# Designing a minibinder for a cyanobacterial cyclic nucleotide-binding domain-containing protein

Target sequence: MLEPSDVIDLFFNHLKIQEFKAGEVIFKAADKGDKMFALMKGEVELWLNNKVVETIHEHDVFGEGALVQLDHSRVTTAIAKTDCQIAELNKERFLFLLQETPLFALEIVRSLSSRLRKVKQKSSI

Starting binder: GDFTEIEKMVRSPLFMVLKIIAKNRKKRKGFRPDPDFDPKKPKDPGYDDKNVREFMAAFEAISAALQQLYKMAAKS

Co-folded model of the target and the binder:
């Protein structure tokens, strides 16, 4: 089964891979964003109000909120938990993938649904 | 409670995405790459595709639900 990062990699042979050391900030809450990210290696923590609200695992995506929300804002701060290799995807390429392979939309839904369930379970609410 | 309301928010967008994918699987030719596509010069400027607009609307709703869960988790 393909992961969201695998779909992105299949369509774009020239993706820019950025490396982040453990502890480095990828984006900050309240900033505006114009890209999302695919986690090729490592783990990333999403923080809000000095709490880890989600951990993003290898081969998943994050930061999509800035592309899909009208205000383009980052709600969380993303920090590399380990050394990471991260691919960036701008809105133009995101929309292109949705147009060219709706299987990408299915993988995004799977990722978001799984993350909703994990955050709900962790919150004990 | 609040989690039940959030789950209700995501059901309709999820079904909409699944319906669009199922419809487009029946029309397999609509998923073929355009051989003339140039990512620097898209043939359809702005990508005003109805299915893409519906996917984006669904993702916005699901993302908003996730953000509400983050806010609840950060306060507990």
């Amino acid at each position: 089964m393909l992961e969201p990062s695998d779909v992105i990699d299949l369509f774009f042979n020239h993706l820019k891979i950025q490396e982040f050391k453990a502890g480095e900030v990828i984006f900050k809450a309240a900033d505006k964003g114009d890209k999302m990210f695919a986690l090729m290696k490592g783990e990333v923590e999403l923080w809000l109000n000095n709490k880890v609200v989600e951990t993003i695992h290898e081969h998943d995506v994050f930061g999509e909120g800035a592309l899909v929300q009208l205000d383009h804002s980052r709600v969380t701060t993303a920090i590399a938990k380990t050394d990471c290799q991260i691919a960036e995807l701008n809105k133009e390429r995101f929309l292109f993938l949705l147009q060219e392979t709706p299987l990408f939309a299915l993988e995004i839904v799977r990722s978001l649904s799984s993350r909703l369930r994990k955050v709900k379970q962790k919150s004990s609410i | 409670g609040d989690f039940t309301e959030i789950e209700k928010m995501v059901r309709s967008p999820l079904f909409m995405v699944l319906k669009i994918i199922a419809k487009n699987r029946k029309k397999r030719k609509g998923f073929r790459p355009d051989p003339d596509f140039d990512p620097k010069k898209p043939k359809d400027p702005g990508y005003d595709d109805k299915n893409v607009r519906e996917f984006m609307a669904a993702f916005e709703a699901i993302s908003a639900a996730l953000q509400q869960l983050y806010k609840m988790a950060a306060k507990s």

All structures and binding effects described here are computed predictions rather than measurements.

## Helix 2 and the loops

Q: Can the binder mutations Y47→L/L66→R/A73→I improve predicted binding over the starting design?

A: Yes, and this candidate becomes the baseline. In helix 2, position 66 trades contact with target R115 and L116 for a salt bridge to E54 and contact with L112, though it sits near the like-charged R115. The bulkier I73 reaches target V53 and V119, which alanine only grazed, and loop residue L47 settles against target L95. Any of the three may contribute.

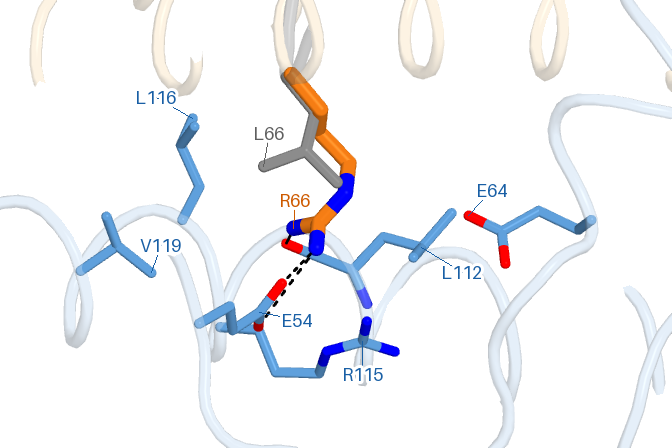
L66→R beside target E54, L112 and R115, with the old side chain gray, the new one orange and target residues blue. Here and below, any dashes link polar atoms that lie close in one sampled model; a bond that most other predictions lack is treated as absent in the text.

Q: Is K40→R/E54→K predicted to enhance affinity, reduce it or leave it unchanged?

A: Reduce it, so the baseline stays. Neither binder position, 40 in the loop or 54 in helix 2, touches the target steadily before or after. The contacts do not explain the loss.

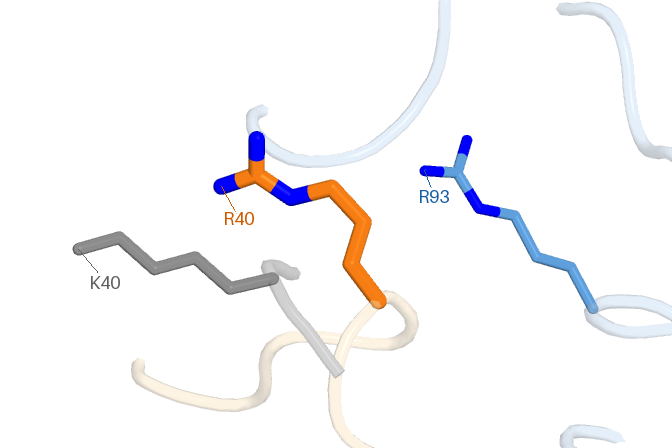
K40→R and target R93, with the old binder overlaid on the new pose.

Q: True or false: P39→L/A64→K weakens predicted binding?

A: False; it is about the same, and the baseline stays. Loop residue L39 only brushes target H14, while position 64 in helix 2 remains at the fringe of target Q69. Both appear peripheral.

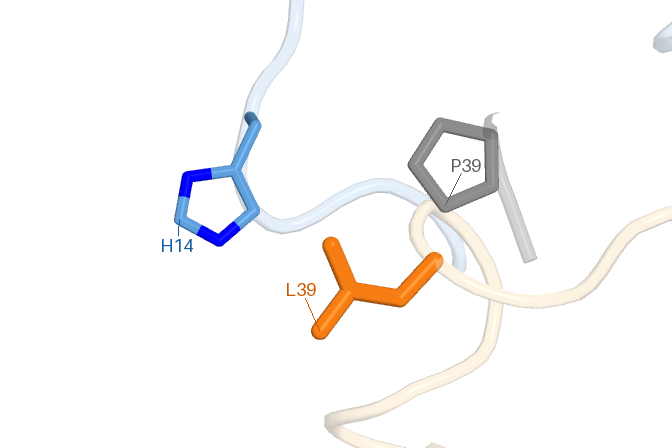
P39→L near target H14, with the old binder overlaid on the new pose.

## Helix 1 and the flanks of the interface

Q: In the model, does F3→R/R25→L/K40→R tighten or loosen the complex?

A: It loosens it, and the candidate is dropped. In helix 1, F3 lay against target K120, whereas arginine hydrogen-bonds to S123. L25 merely skims target P102, and R40 finds no partner. The binder shifts and its M56 leaves target V68 and L98, so the new hydrogen bonds may come at the cost of hydrophobic packing.

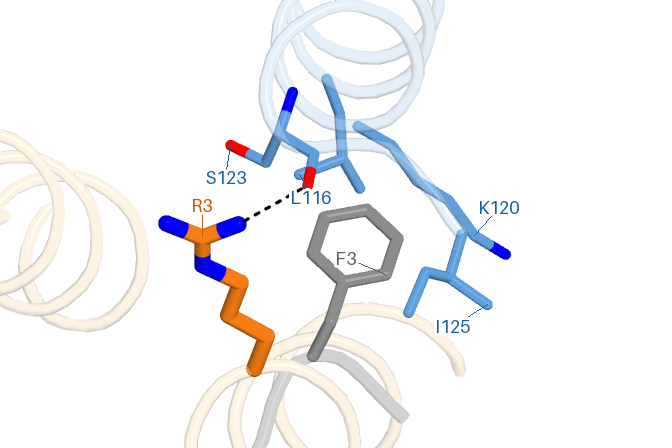
F3→R near target K120 and S123.

Q: Is it correct that I21→V/S76→Q outperforms the baseline in predicted binding?

A: Correct, and both mutations carry forward. V21 in helix 1 keeps isoleucine's contacts with target P102 and L106. At the binder's C-terminus, Q76 retains the backbone hydrogen bond to target K51 and also reaches I125. That extra reach may help, though neither mutation is tested alone.

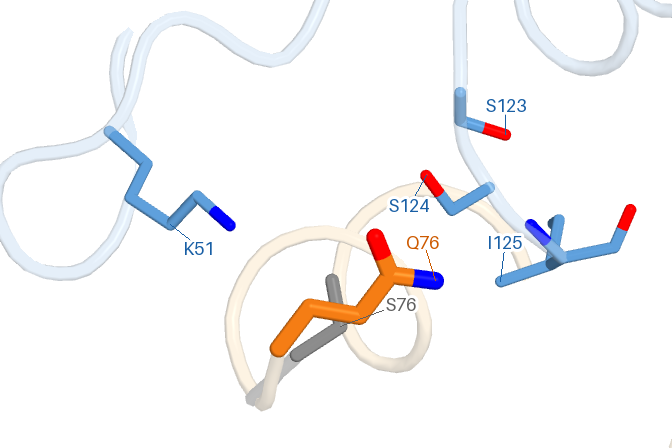
S76→Q beside target K51 and I125.

Q: Can L14→V/D49→R/L69→D out-bind the baseline in the model?

A: No, it falls short. Shortening L14 in helix 1 loses target V109. In helix 2, R49 leaves target Q99, and D69 keeps V119 but loses L116. The pose also shifts. A carboxylate probably suits this hydrophobic patch poorly, but the three effects cannot be separated.

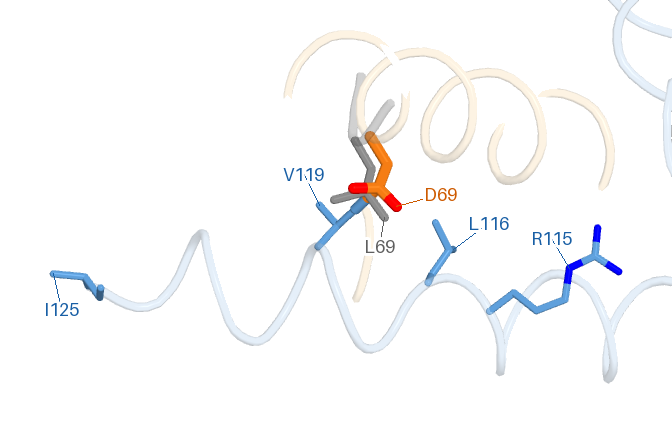
L69→D near target L116 and V119.

Q: Is the predicted effect of F3→R/V17→A/R66→L affinity-enhancing, affinity-reducing or neutral?

A: Strongly affinity-reducing. Helix 1 loses two sets of contacts as the pose moves: F3 with target L116 and K120, and V17 with A105 and V109. L66 returns to target R115 and L116, giving up the E54 salt bridge.

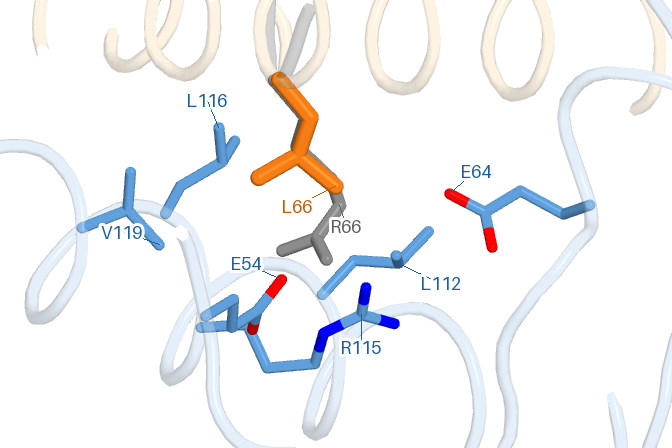
R66→L among target E54, L112, R115 and L116.

Q: True or false: with F3→W/F31→Y/R66→W, the binder is expected to bind less well?

A: False; it roughly ties, and the baseline stays. W3 lies against target V119, K120 and I125, while loop residue Y31 keeps target L10 but loses F11. W66 forfeits the salt bridge yet covers target L112 and L116. The bridge therefore seems dispensable in this combination, perhaps because large rings compensate.

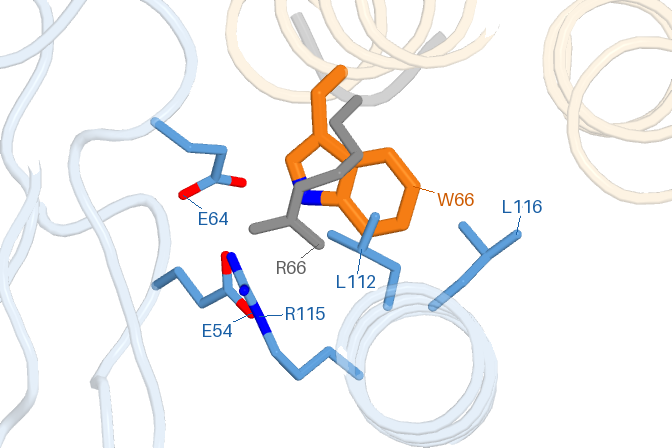
R66→W near target E54, L112 and L116.

## Helix 2 and the neighboring surfaces

Q: Does I6→M/I73→L tighten or loosen the modelled complex?

A: It loosens it sharply. In the baseline, I6 in helix 1 touches target L116, and I73 touches V53 and S123. The model cannot place this candidate reliably, so its new contacts are unknown.

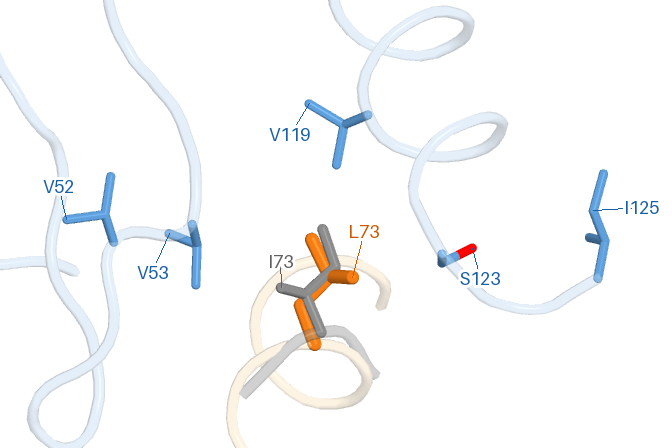
I73→L with target V53, V119 and S123.

Q: Is it correct that I6→E/I73→L beats the baseline in predicted binding?

A: Incorrect; it does far worse, again without a reliable placement. E6 puts a charge where isoleucine met target L116. The shared I73→L suggests that side-chain branching matters beside target V53, but both candidates also replace I6, which could equally be responsible.

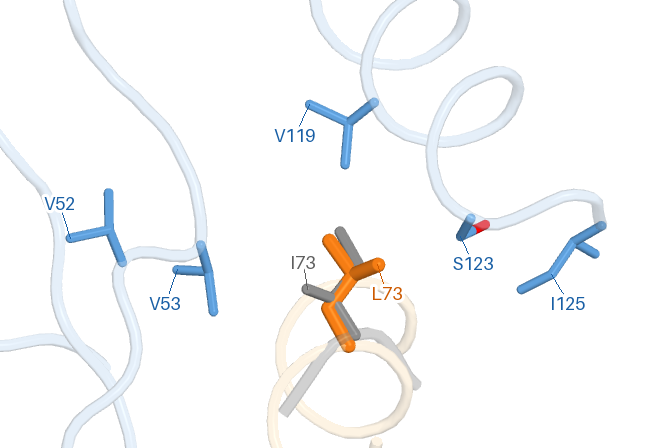
I73→L beside target V53 and S123.

Q: Can D49→N/E60→K/L69→Q out-bind the baseline computationally?

A: No, it falls far short and yields no dependable pose. In the baseline, these helix 2 residues meet target Q99 (D49), Q69 (E60, through a backbone hydrogen bond), and L116 and V119 (L69). This second polar replacement at 69 fits a preference for hydrophobic side chains without proving it.

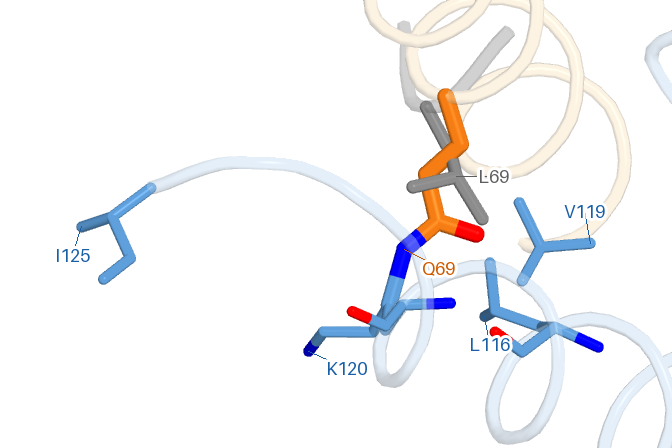
L69→Q near target L116 and V119.

Q: Is F31→Y/F55→L predicted to be affinity-enhancing, affinity-reducing or neutral?

A: About neutral, so the baseline stays. Y31 keeps target F11 but loses L10. In helix 2, L55 retains target L98 and A105 while losing P102. A smaller hydrophobic residue apparently suffices in this setting.

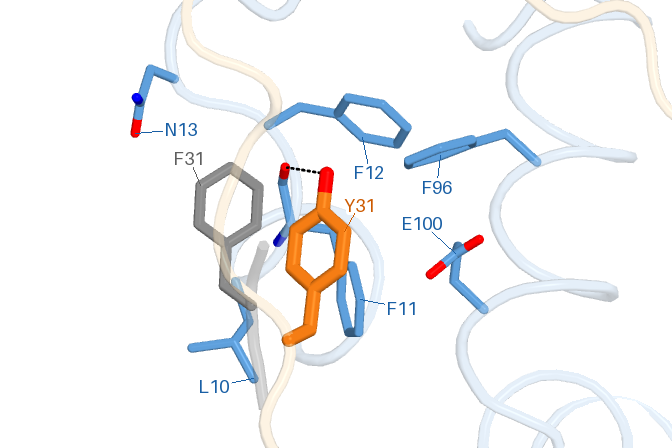
F31→Y near target L10 and F11.

Q: True or false: V21→I/Y70→N/Q76→D lowers predicted affinity?

A: True, and it is set aside. I21 keeps the same partners, and D76 retains its backbone bond to target K51 but loses I125. In helix 2, Y70 covers target V53, E54 and T76 and hydrogen-bonds to E54. Asparagine keeps only V53 and bonds to R115 instead, plausibly too little to replace the ring.

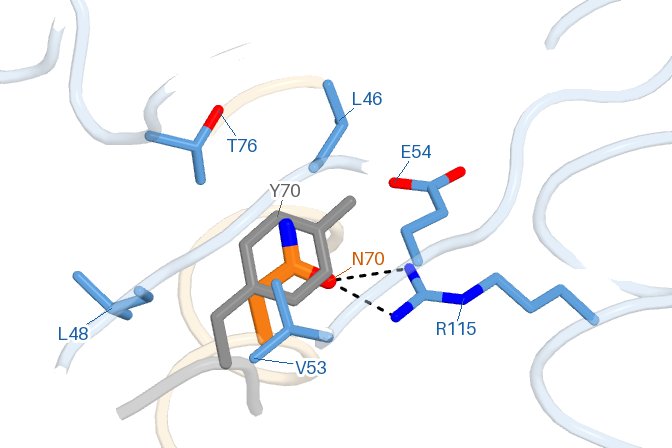
Y70→N among target V53, E54, T76 and R115.

## The connecting loop and the helices beside it

Q: In the model, does P42→G/G46→P tighten or loosen the complex?

A: It tightens it, giving a new baseline. Position 42 gives up only a faint contact with target E92. P46 rests against target Q99 and E100, where glycine had little contact, and binder L47 gains target L98. Moving the rigid proline may reshape the loop favorably, even though binder F31 leaves target L10 and F11.

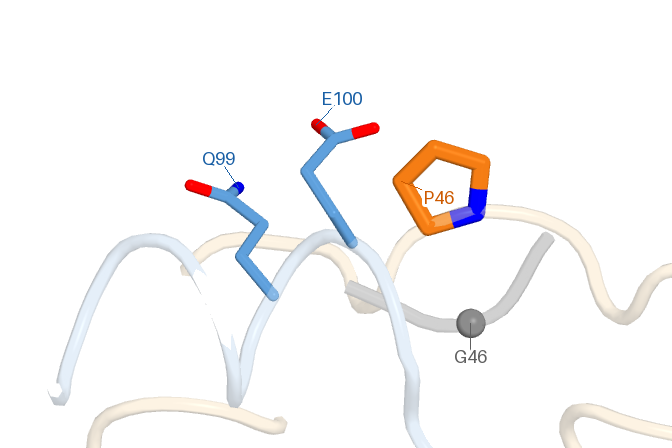
G46→P beside target Q99 and E100, with the old binder overlaid on the new pose.

Q: Is it correct that D49→K outperforms the baseline in predicted binding?

A: Correct, and it carries forward. Here one mutation earns the credit, yet its own contacts do not explain the gain: aspartate only grazed target Q99, and lysine has no steady partner. The effect may be indirect, since helix 1 gains target S113 and L103 while losing other contacts. The earlier R49 and N49 came with other mutations, so they establish no rule about charge.

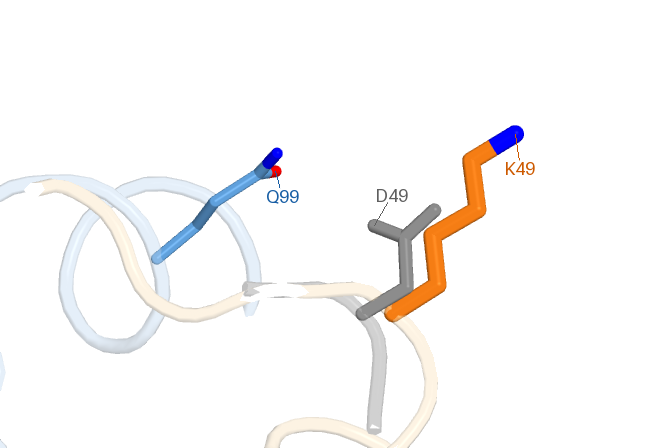
D49→K near target Q99.

Q: Can F3→R/F37→Y out-bind the baseline in the prediction?

A: No, it falls far short. F3 lay across target L116, R117 and K120. Arginine keeps K120 and hydrogen-bonds to S124, but loses the other two, and binder E7 loses its salt bridge to target R117. Loop position 37 has no steady contact either way. Every candidate with R3 has fared worse, perhaps because this basic patch disfavors another positive charge.

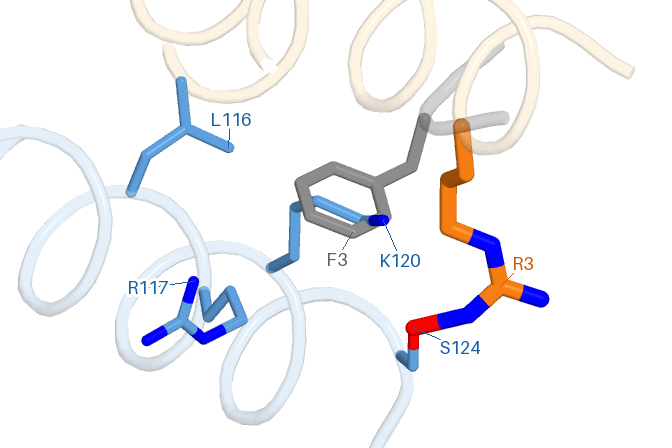
F3→R among target L116, R117, K120 and S124.

Q: Is F37→Y/D44→Y expected to enhance affinity, reduce it or be neutral?

A: Reduce it greatly. Y37 again makes no steady contact. Loop residue D44 only skirted target E100, P102 and L103, whereas Y44 engages F12, E92, R93 and F96, hydrogen-bonding to R93. The pose shifts, and binder V21 leaves target L103 and L106. The new patch may pull the binder out of position, though the recurring F37→Y is also suspect.

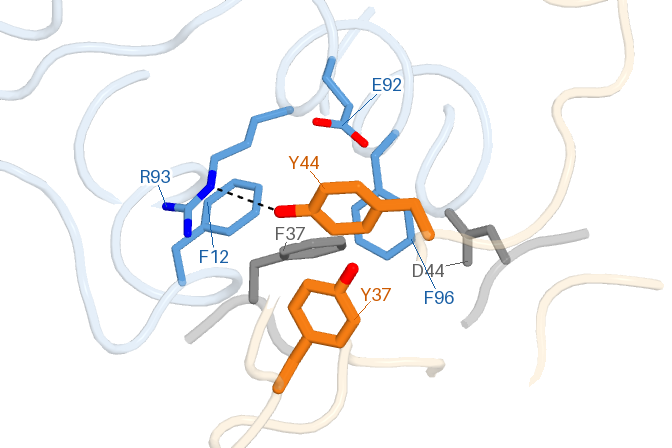
D44→Y from F37→Y/D44→Y beside target F12, E92, R93 and F96, with the old binder overlaid on the new pose.

Q: True or false: R25→L/F55→L weakens predicted binding?

A: True, by a wide margin. L25 in helix 1 loses arginine's contact with target L103. L55 keeps target L98 and A105 but loses F94, L106 and V109. F55→L was tolerated earlier, so either the ring matters more now that it has more partners, or R25→L drives the loss.

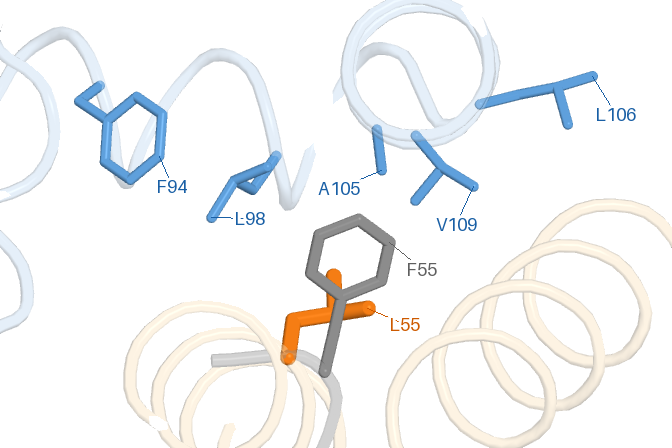
F55→L among target F94, L98, A105, L106 and V109.

## What the target favors

The best design carries I21→V/P42→G/G46→P/Y47→L/D49→K/L66→R/A73→I/S76→Q. It is predicted to bind far better than the starting design, with a confidently modelled interface.

Final binder: GDFTEIEKMVRSPLFMVLKIVAKNRKKRKGFRPDPDFDPKKGKDPPLDKKNVREFMAAFEAISAARQQLYKMIAKQ

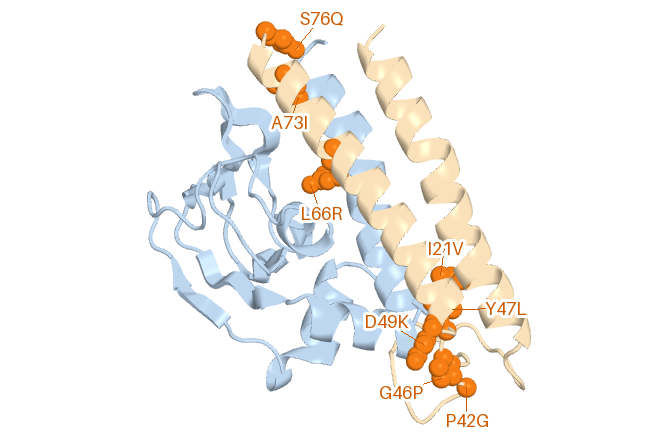
The final complex, with the target pale blue, the binder pale orange and side chains that differ from the start as orange spheres.

The predictions favor a largely hydrophobic helix 2. Binder F55, M56 and F59 cover the target surface around F94, L98 and V109, while L69 meets L116 and V119, and I73 meets V53. Binder Y70 and R66 pair with target E54, although tryptophan at 66 is tolerated in one combination. Binder E60 and S63 hydrogen-bond to target Q69.

Helix 1 appears to need an aromatic residue at 3, beside target K120, and hydrophobic residues at 14, 17 and 21. The predictions also favor loop residues P46 and L47 near target Q99, lysine at 49, and a Q76 that reaches target I125.

They argue against arginine at 3, polar residues at 69, a small side chain at 70, and the combinations containing L25, Y37 or L73. These cautions all come from grouped mutations, so the blame on any single position remains an inference.